# Minibinder variants against a DUF6318 protein

The target was a DUF6318 domain-containing protein from Brachybacterium. The site comprised a set of β-strands, a nearby helix and the N-terminal segment.

Target sequence: MPRRLLSAAAACTLLLGLAACGEGGDGPVTTPPPSIDISGSSDGGGDDGAASDGGGDDASPSAAPEVPAPDPADYPGMDENTPEGAEQAFRYYMVLMIWGYQTGNVEGMESREIGSCKTCAENRRIILDNSEAGLYWSATSIEDVGVVHYDSEEFDFEVGYIFVLGEHEEPNLETGELELEPATRYTTAAVMDWVDGAWKVVSVRVTAEAG

Starting 94-residue minibinder: DRKEESSYYDYLSKEEAEKLREILSKHGIKAKPKGGELYVIEPKDDRLRIKRKGNLLFLNAIIPEEDGDTYSLFFDAEDIEEMAEIVIEAIEEL

The predicted pose of the binder on its target:
Amino acid sequence: MPRRLLSAAAACTLLLGLAACGEGGDGPVTTPPPSIDISGSSDGGGDDGAASDGGGDDASPSAAPEVPAPDPADYPGMDENTPEGAEQAFRYYMVLMIWGYQTGNVEGMESREIGSCKTCAENRRIILDNSEAGLYWSATSIEDVGVVHYDSEEFDFEVGYIFVLGEHEEPNLETGELELEPATRYTTAAVMDWVDGAWKVVSVRVTAEAG
Amino acid sequence: DRKEESSYYDYLSKEEAEKLREILSKHGIKAKPKGGELYVIEPKDDRLRIKRKGNLLFLNAIIPEEDGDTYSLFFDAEDIEEMAEIVIEAIEEL
């Protein structure tokens, strides 16, 4: 099966929630396996996502939409100092980021980062800016393709996590109108370190497959 | 042995590693097996590492930046032949 895939990898998307950037053809991925459904824990497609009306213009982060928080139990071992723990902790972090775009809540992300992670901070800034404007992603699913670790030269592990983010709606930041985003395969990578009894994201890179 | 290998799905077999090395050597790429993984050592960049996880093979590519920092890219393949293509392309592009 030919994979004609690598030439756009260097144009990688650093930010999950920004349009167009990272549409380069990073396509090293293949068949996605089933995965947890962050959003399907409640709102399916309909996400009463037109839901900016479900409570008027519910722009408040404290009045987050009806998307349940990711459940740590779906990430067995993430609190253990093992390579598999690092893998689960990074999966959980990415799910918290997506949940942040859906709800405006970044508290879980903040607690799981090293303060120098620039991509982490940029995604949190965008999530908070969107939330202040009352703009949220609709419900979606995450289908895992695979997660793998390697030794890190300076830190504990490098973790690769490849998943398909399901079709969903994102607000157009100029108009406030929801626009449909197709299902998209992401190749993500993080440097993970065990600090004070927890896995922390030192750095993260997010790359979308063109398509 | 290594925690990274967790169960039956997390290592290259000796046969897989030898086959991958053979294909790569025909393209002038020298690799060394280590602990169930395969590391490319030539051309001059030993920043490419291959392992199996479950039904997939994974390539980790460590990319240096001008300021001395590095970052990683990850690629997957279903079999040795596809992985070899990916490694060859990565060496040409990275």

All structures and outcomes here were computed predictions, and none was checked by experiment. Each round tested one mutation on the working design, the best variant up to that point.

## Binder strand 4

Round 1. Computationally, the binder carrying Phe58Trp bound more favorably than the starting design. Phe58 had rested against target Gly146, Val148 and Ile162. Tryptophan kept those contacts and also reached target Val147 and Gly160. Glycines leave open space on a sheet, which the broader ring probably covered better. Phe58Trp entered the working design.

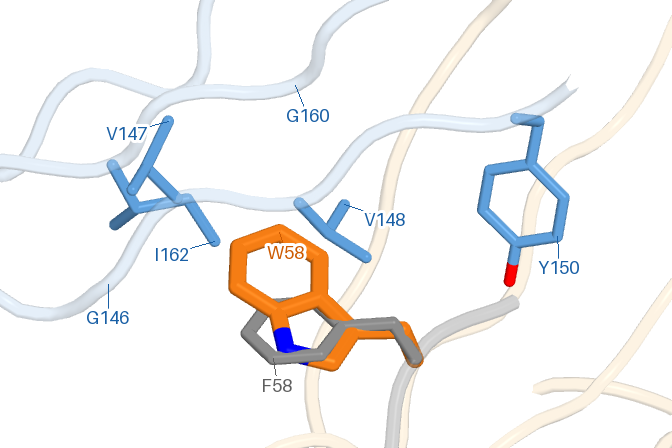
Phe58Trp, with the old side chain in gray, the new one in orange, and target residues including Gly146, Val148, Gly160 and Ile162 in blue. Only one of the repeated predictions is pictured each time, with dashes for its possible hydrogen bonds; the text counts only contacts that most of the models share.

## Binder helix 3 and the target's N-terminus

Round 2. Given Ala90Val, binding was expected to be essentially unaltered. Alanine had only grazed target Leu5, and valine found no lasting contact, so there seemed little to gain or lose. Ala90 stayed.

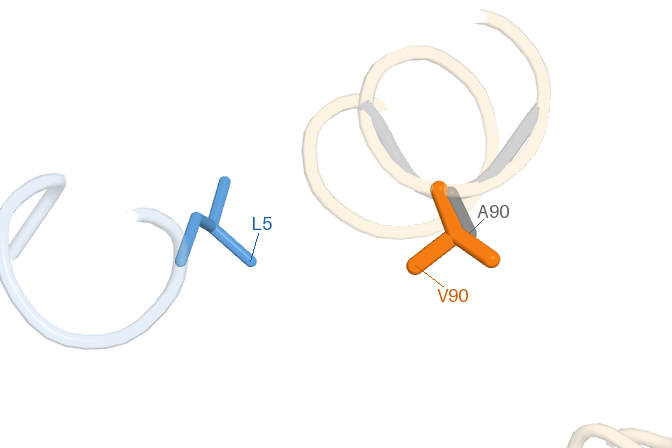
Ala90Val, shown with target Leu5.

Round 3. Glu89Ile: a far worse binder, by prediction. Glu89 had lain against target Leu5. The variant could not be placed reliably on the target, so its contacts offered no explanation, and it was dropped.

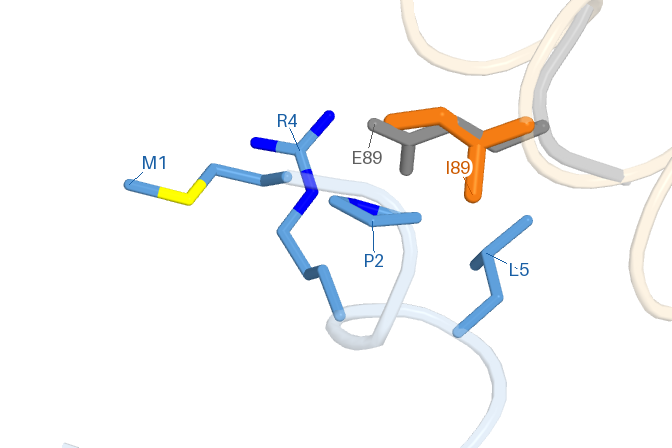
Glu89Ile overlaid on the earlier design's pose, with target Met1, Pro2, Arg4 and Leu5.

Round 4. In silico, the Glu89Trp variant's affinity declined sharply relative to the working design. Its placement was also uncertain. A large aromatic group might seem a natural partner for target Leu5, but the result gave that idea no support. Glu89 was retained.

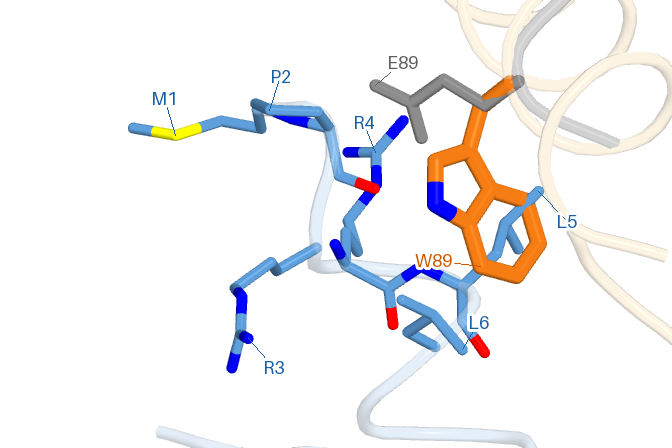
Glu89Trp overlaid on the earlier design's pose, with target Met1 through Leu6.

Round 5. Ala90Leu yielded a binder predicted to be about equivalent to the working design. Leucine reached target Leu6, whereas alanine had just brushed Leu5. The added hydrophobic contact brought no evident benefit, and the mutation was not kept.

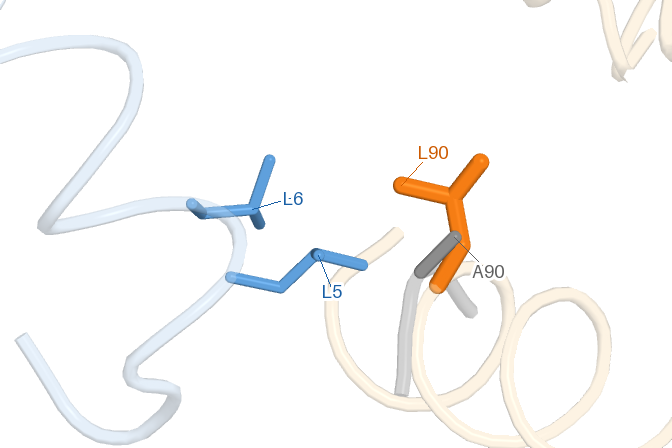
Ala90Leu, shown with target Leu5 and Leu6.

## Binder strand 5 and helix 3

Round 6. Computationally, the binder carrying Phe74Ser bound far less favorably than the working design. From strand 5, Phe74 had covered target Val148, Tyr150, Glu158, Val159, Gly160 and Ala189. The variant had no dependable binding orientation and was discarded. A small polar side chain presumably could not fill the ring's place.

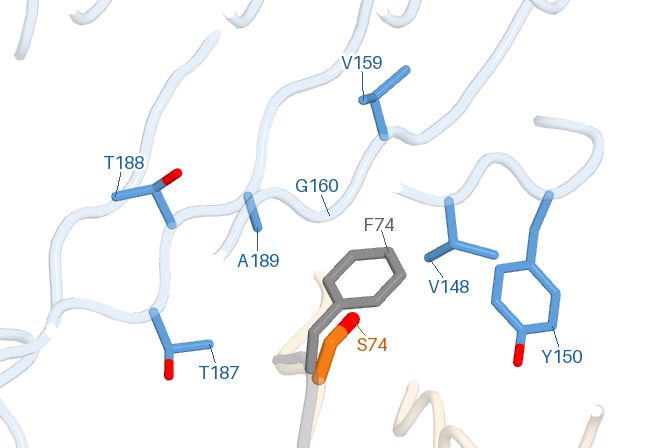
Phe74Ser overlaid on the earlier design's pose, with target residues including Val148, Tyr150, Gly160 and Ala189.

Round 7. Given Glu85Lys, the model expected little change in binding. This helix 3 glutamate had no regular partner on the target. Lysine touched target Met1, and binder Asn60 gained a hydrogen bond to target Glu158, but these additions appeared to count for little. Glu85 stayed.

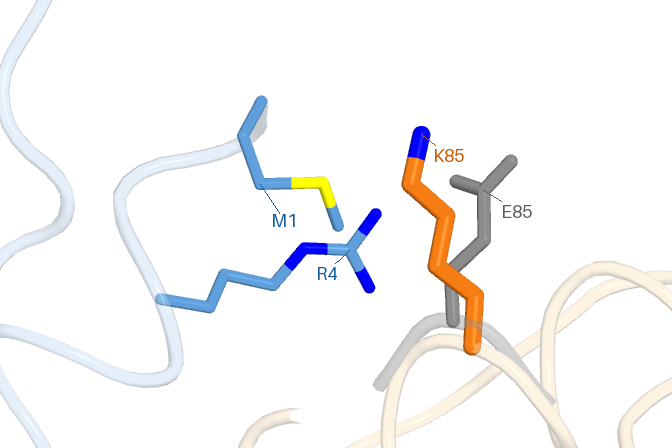
Glu85Lys, shown with target Met1 and Arg4.

Round 8. Phe74Leu: a much weaker predicted binder. Leucine still met target Val148, Gly160 and Ala189 but lost Tyr150, Glu158 and Val159. The binder shifted, and its Leu56 left target Val145. Hydrophobicity alone seemed insufficient without the flat ring's reach, and the mutation was set aside.

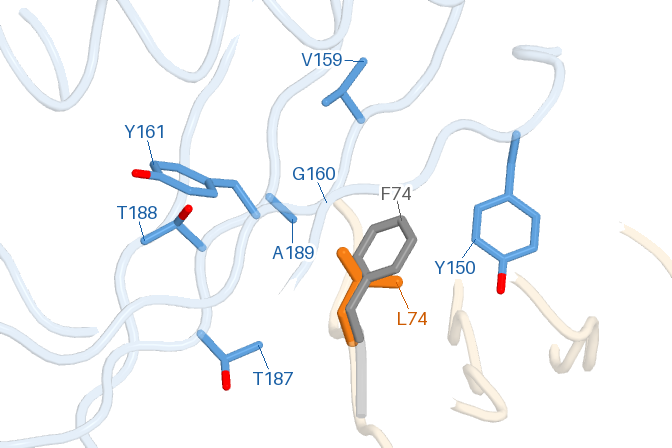
Phe74Leu among target residues including Tyr150, Val159, Gly160 and Ala189.

Round 9. In silico, the Phe74Tyr variant's affinity fell far below that of the working design, and no reliable arrangement of the complex emerged. Tyrosine adds only a hydroxyl, which may have been crowded or buried without a partner. Together, the three substitutions suggested a site closely matched to phenylalanine, which stayed.

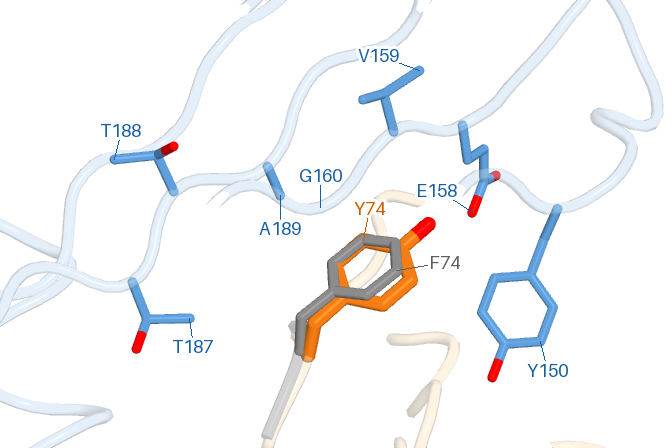
Phe74Tyr overlaid on the earlier design's pose, with target residues including Tyr150, Glu158, Thr187 and Ala189.

Round 10. Glu89Met yielded a far looser binder in the model. Like isoleucine and tryptophan, flexible methionine left the binder's position unresolved. Glutamate's contact with target Leu5 did not explain so large an effect. The working design was unchanged.

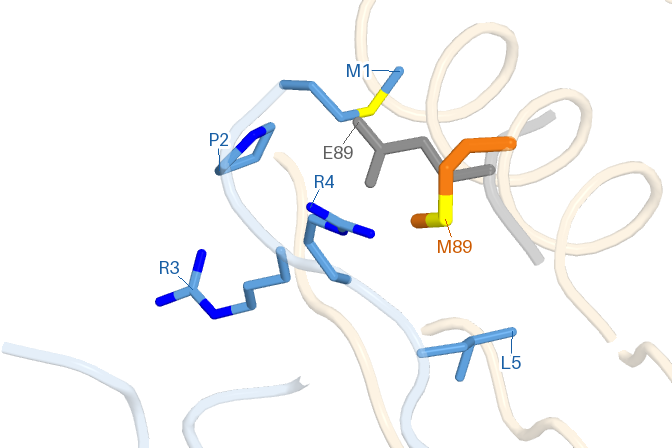
Glu89Met, shown with target Met1 through Leu5.

Round 11. Computationally, the binder carrying Asp76Ala bound more favorably than the working design. On strand 5, Asp76 had touched target Ile162 and formed a salt bridge with target Arg185, but it also sat near the negative charge of target Glu209. Alanine only skimmed Ile162 and Arg185, while binder Glu93 gained contact with target Arg4. Relief from repulsion, and from the cost of stripping water off a carboxylate, may have outweighed the lost salt bridge. Asp76Ala was carried forward.

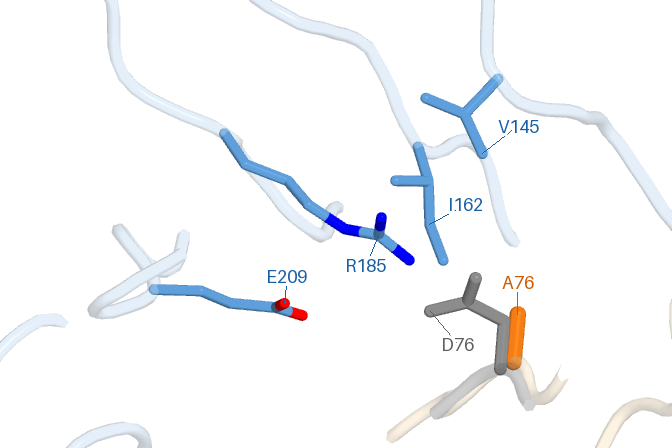
Asp76Ala, shown with target Val145, Ile162, Arg185 and Glu209.

## Contacts with target Tyr150 and Leu5

Round 12. Given Lys51Tyr, binding was expected to diminish. On strand 3, Lys51 had hydrogen-bonded to the backbone of target His149 and leaned on target Tyr150. Tyrosine kept only the latter contact. The binder moved, its Arg49 and Trp58 lost backbone hydrogen bonds to Tyr150, and its Asp69 approached the like-charged target Glu154. A different hydrogen bond from Arg49 to Tyr150 apparently did not compensate. Lys51 was retained.

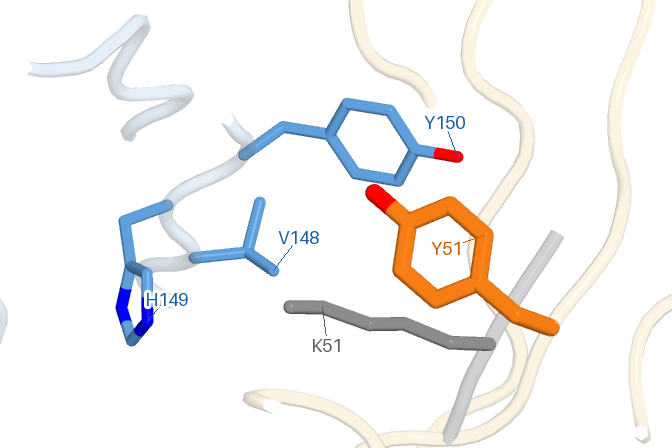
Lys51Tyr, shown with target Val148, His149 and Tyr150.

Round 13. Phe75Ile: a far worse binder, as modelled. Phe75, on strand 5, had contacted target Leu5 and Leu6, whereas isoleucine reached only Leu5. Reduced coverage of this leucine pair may have contributed, although the contact change was modest for such a drop. Phe75 stayed.

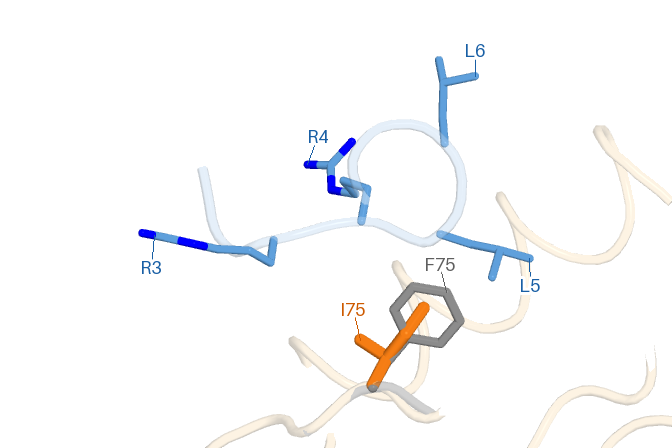
Phe75Ile, shown with target Arg3 through Leu6.

Round 14. In silico, the Glu89Leu variant's affinity was on par with the working design. By then Glu89 lay against target Arg4 and Leu5 and hydrogen-bonded to the Leu5 backbone. Leucine made no persistent contact, and binder Glu93 lost target Arg4, so these interactions appeared dispensable here. The contrast with earlier substitutions at position 89 remained unexplained, since both the side chain and the background, now carrying Asp76Ala, differed. The mutation was not kept.

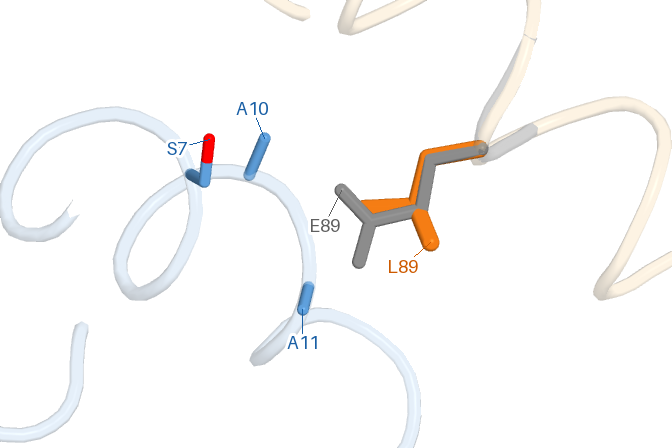
Glu89Leu, with the old binder overlaid on the new pose, shown with target Ser7, Ala10 and Ala11.

## Polar contacts of binder strands 3 and 4

Round 15. Lys53Gln yielded a binder predicted to be roughly equivalent to the working design. Lysine had formed a salt bridge with target Glu87 and a hydrogen bond to the backbone of target Val147. Glutamine kept the Val147 bond and hydrogen-bonded to target Glu87 and His149, while binder Arg49 and Trp58 lost their backbone bonds to target Tyr150. Gains and losses plausibly cancelled, and Lys53 stayed.

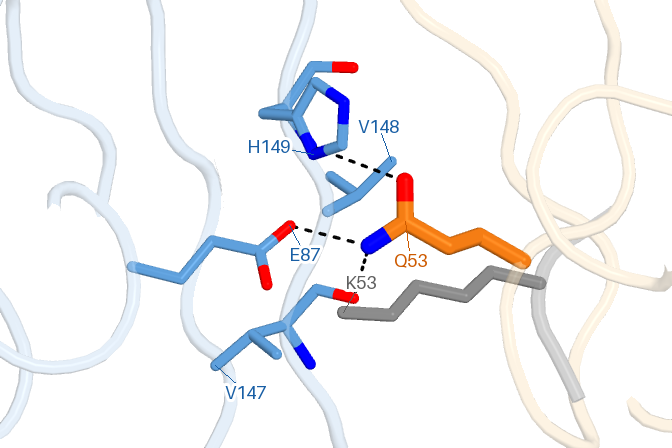
Lys53Gln, shown with target Glu87, Val147, Val148 and His149.

Round 16. Computationally, the binder carrying Asn60Lys bound far more favorably than the working design. Asn60, on strand 4, had rested on target Tyr150. Lysine preserved that contact and added a salt bridge with target Glu158. Binder Phe74 gained a backbone hydrogen bond to target Thr187, although binder Arg49 and Trp58 lost theirs to Tyr150. Lysine probably suited this spot because its long chain could lie along the ring while bringing a positive charge to the carboxylate. Asn60Lys was kept.

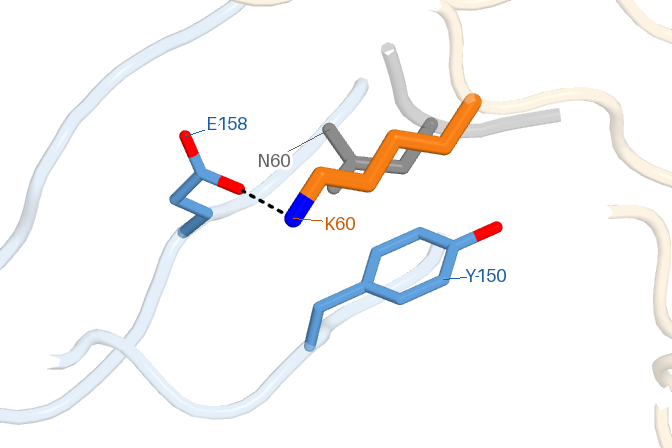
Asn60Lys, shown with target Tyr150 and Glu158.

## The whole interface

The best design was Phe58Trp/Asn60Lys/Asp76Ala. It was predicted to bind far better than the start, through a confidently modelled interface.

Final sequence: DRKEESSYYDYLSKEEAEKLREILSKHGIKAKPKGGELYVIEPKDDRLRIKRKGNLLWLKAIIPEEDGDTYSLFFAAEDIEEMAEIVIEAIEEL

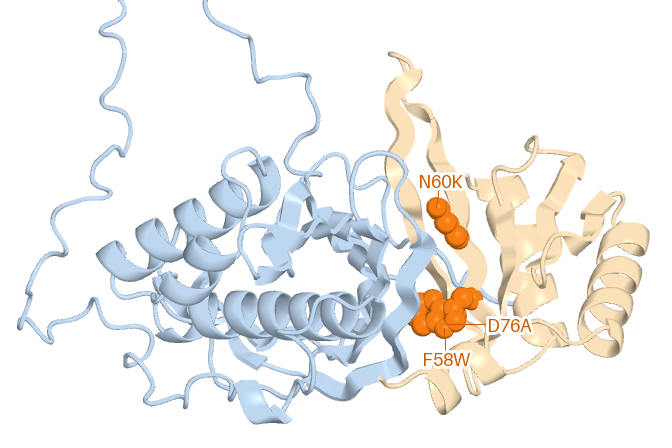
The final complex, with the target in pale blue, the binder in pale orange and the Phe58Trp/Asn60Lys/Asp76Ala side chains as orange spheres.

The predictions favored aromatic coverage of the target sheet around Gly146, Val148 and Gly160, with tryptophan at binder position 58 and phenylalanine at 74. They also preferred phenylalanine at 75, against target Leu5 and Leu6. Around this core they favored lysine at 60 for target Glu158, lysine at 51 for the target His149 backbone, and either lysine or glutamine at 53 for target Glu87. At 76, small neutral alanine was preferred to an acid near target Glu209.

The changes to avoid, by prediction, were serine, leucine or tyrosine at binder position 74, isoleucine at 75 and tyrosine at 51. Glutamate was the safest choice at 89, where most hydrophobic replacements fared badly, while the mutations tried at 85 and 90 made little difference.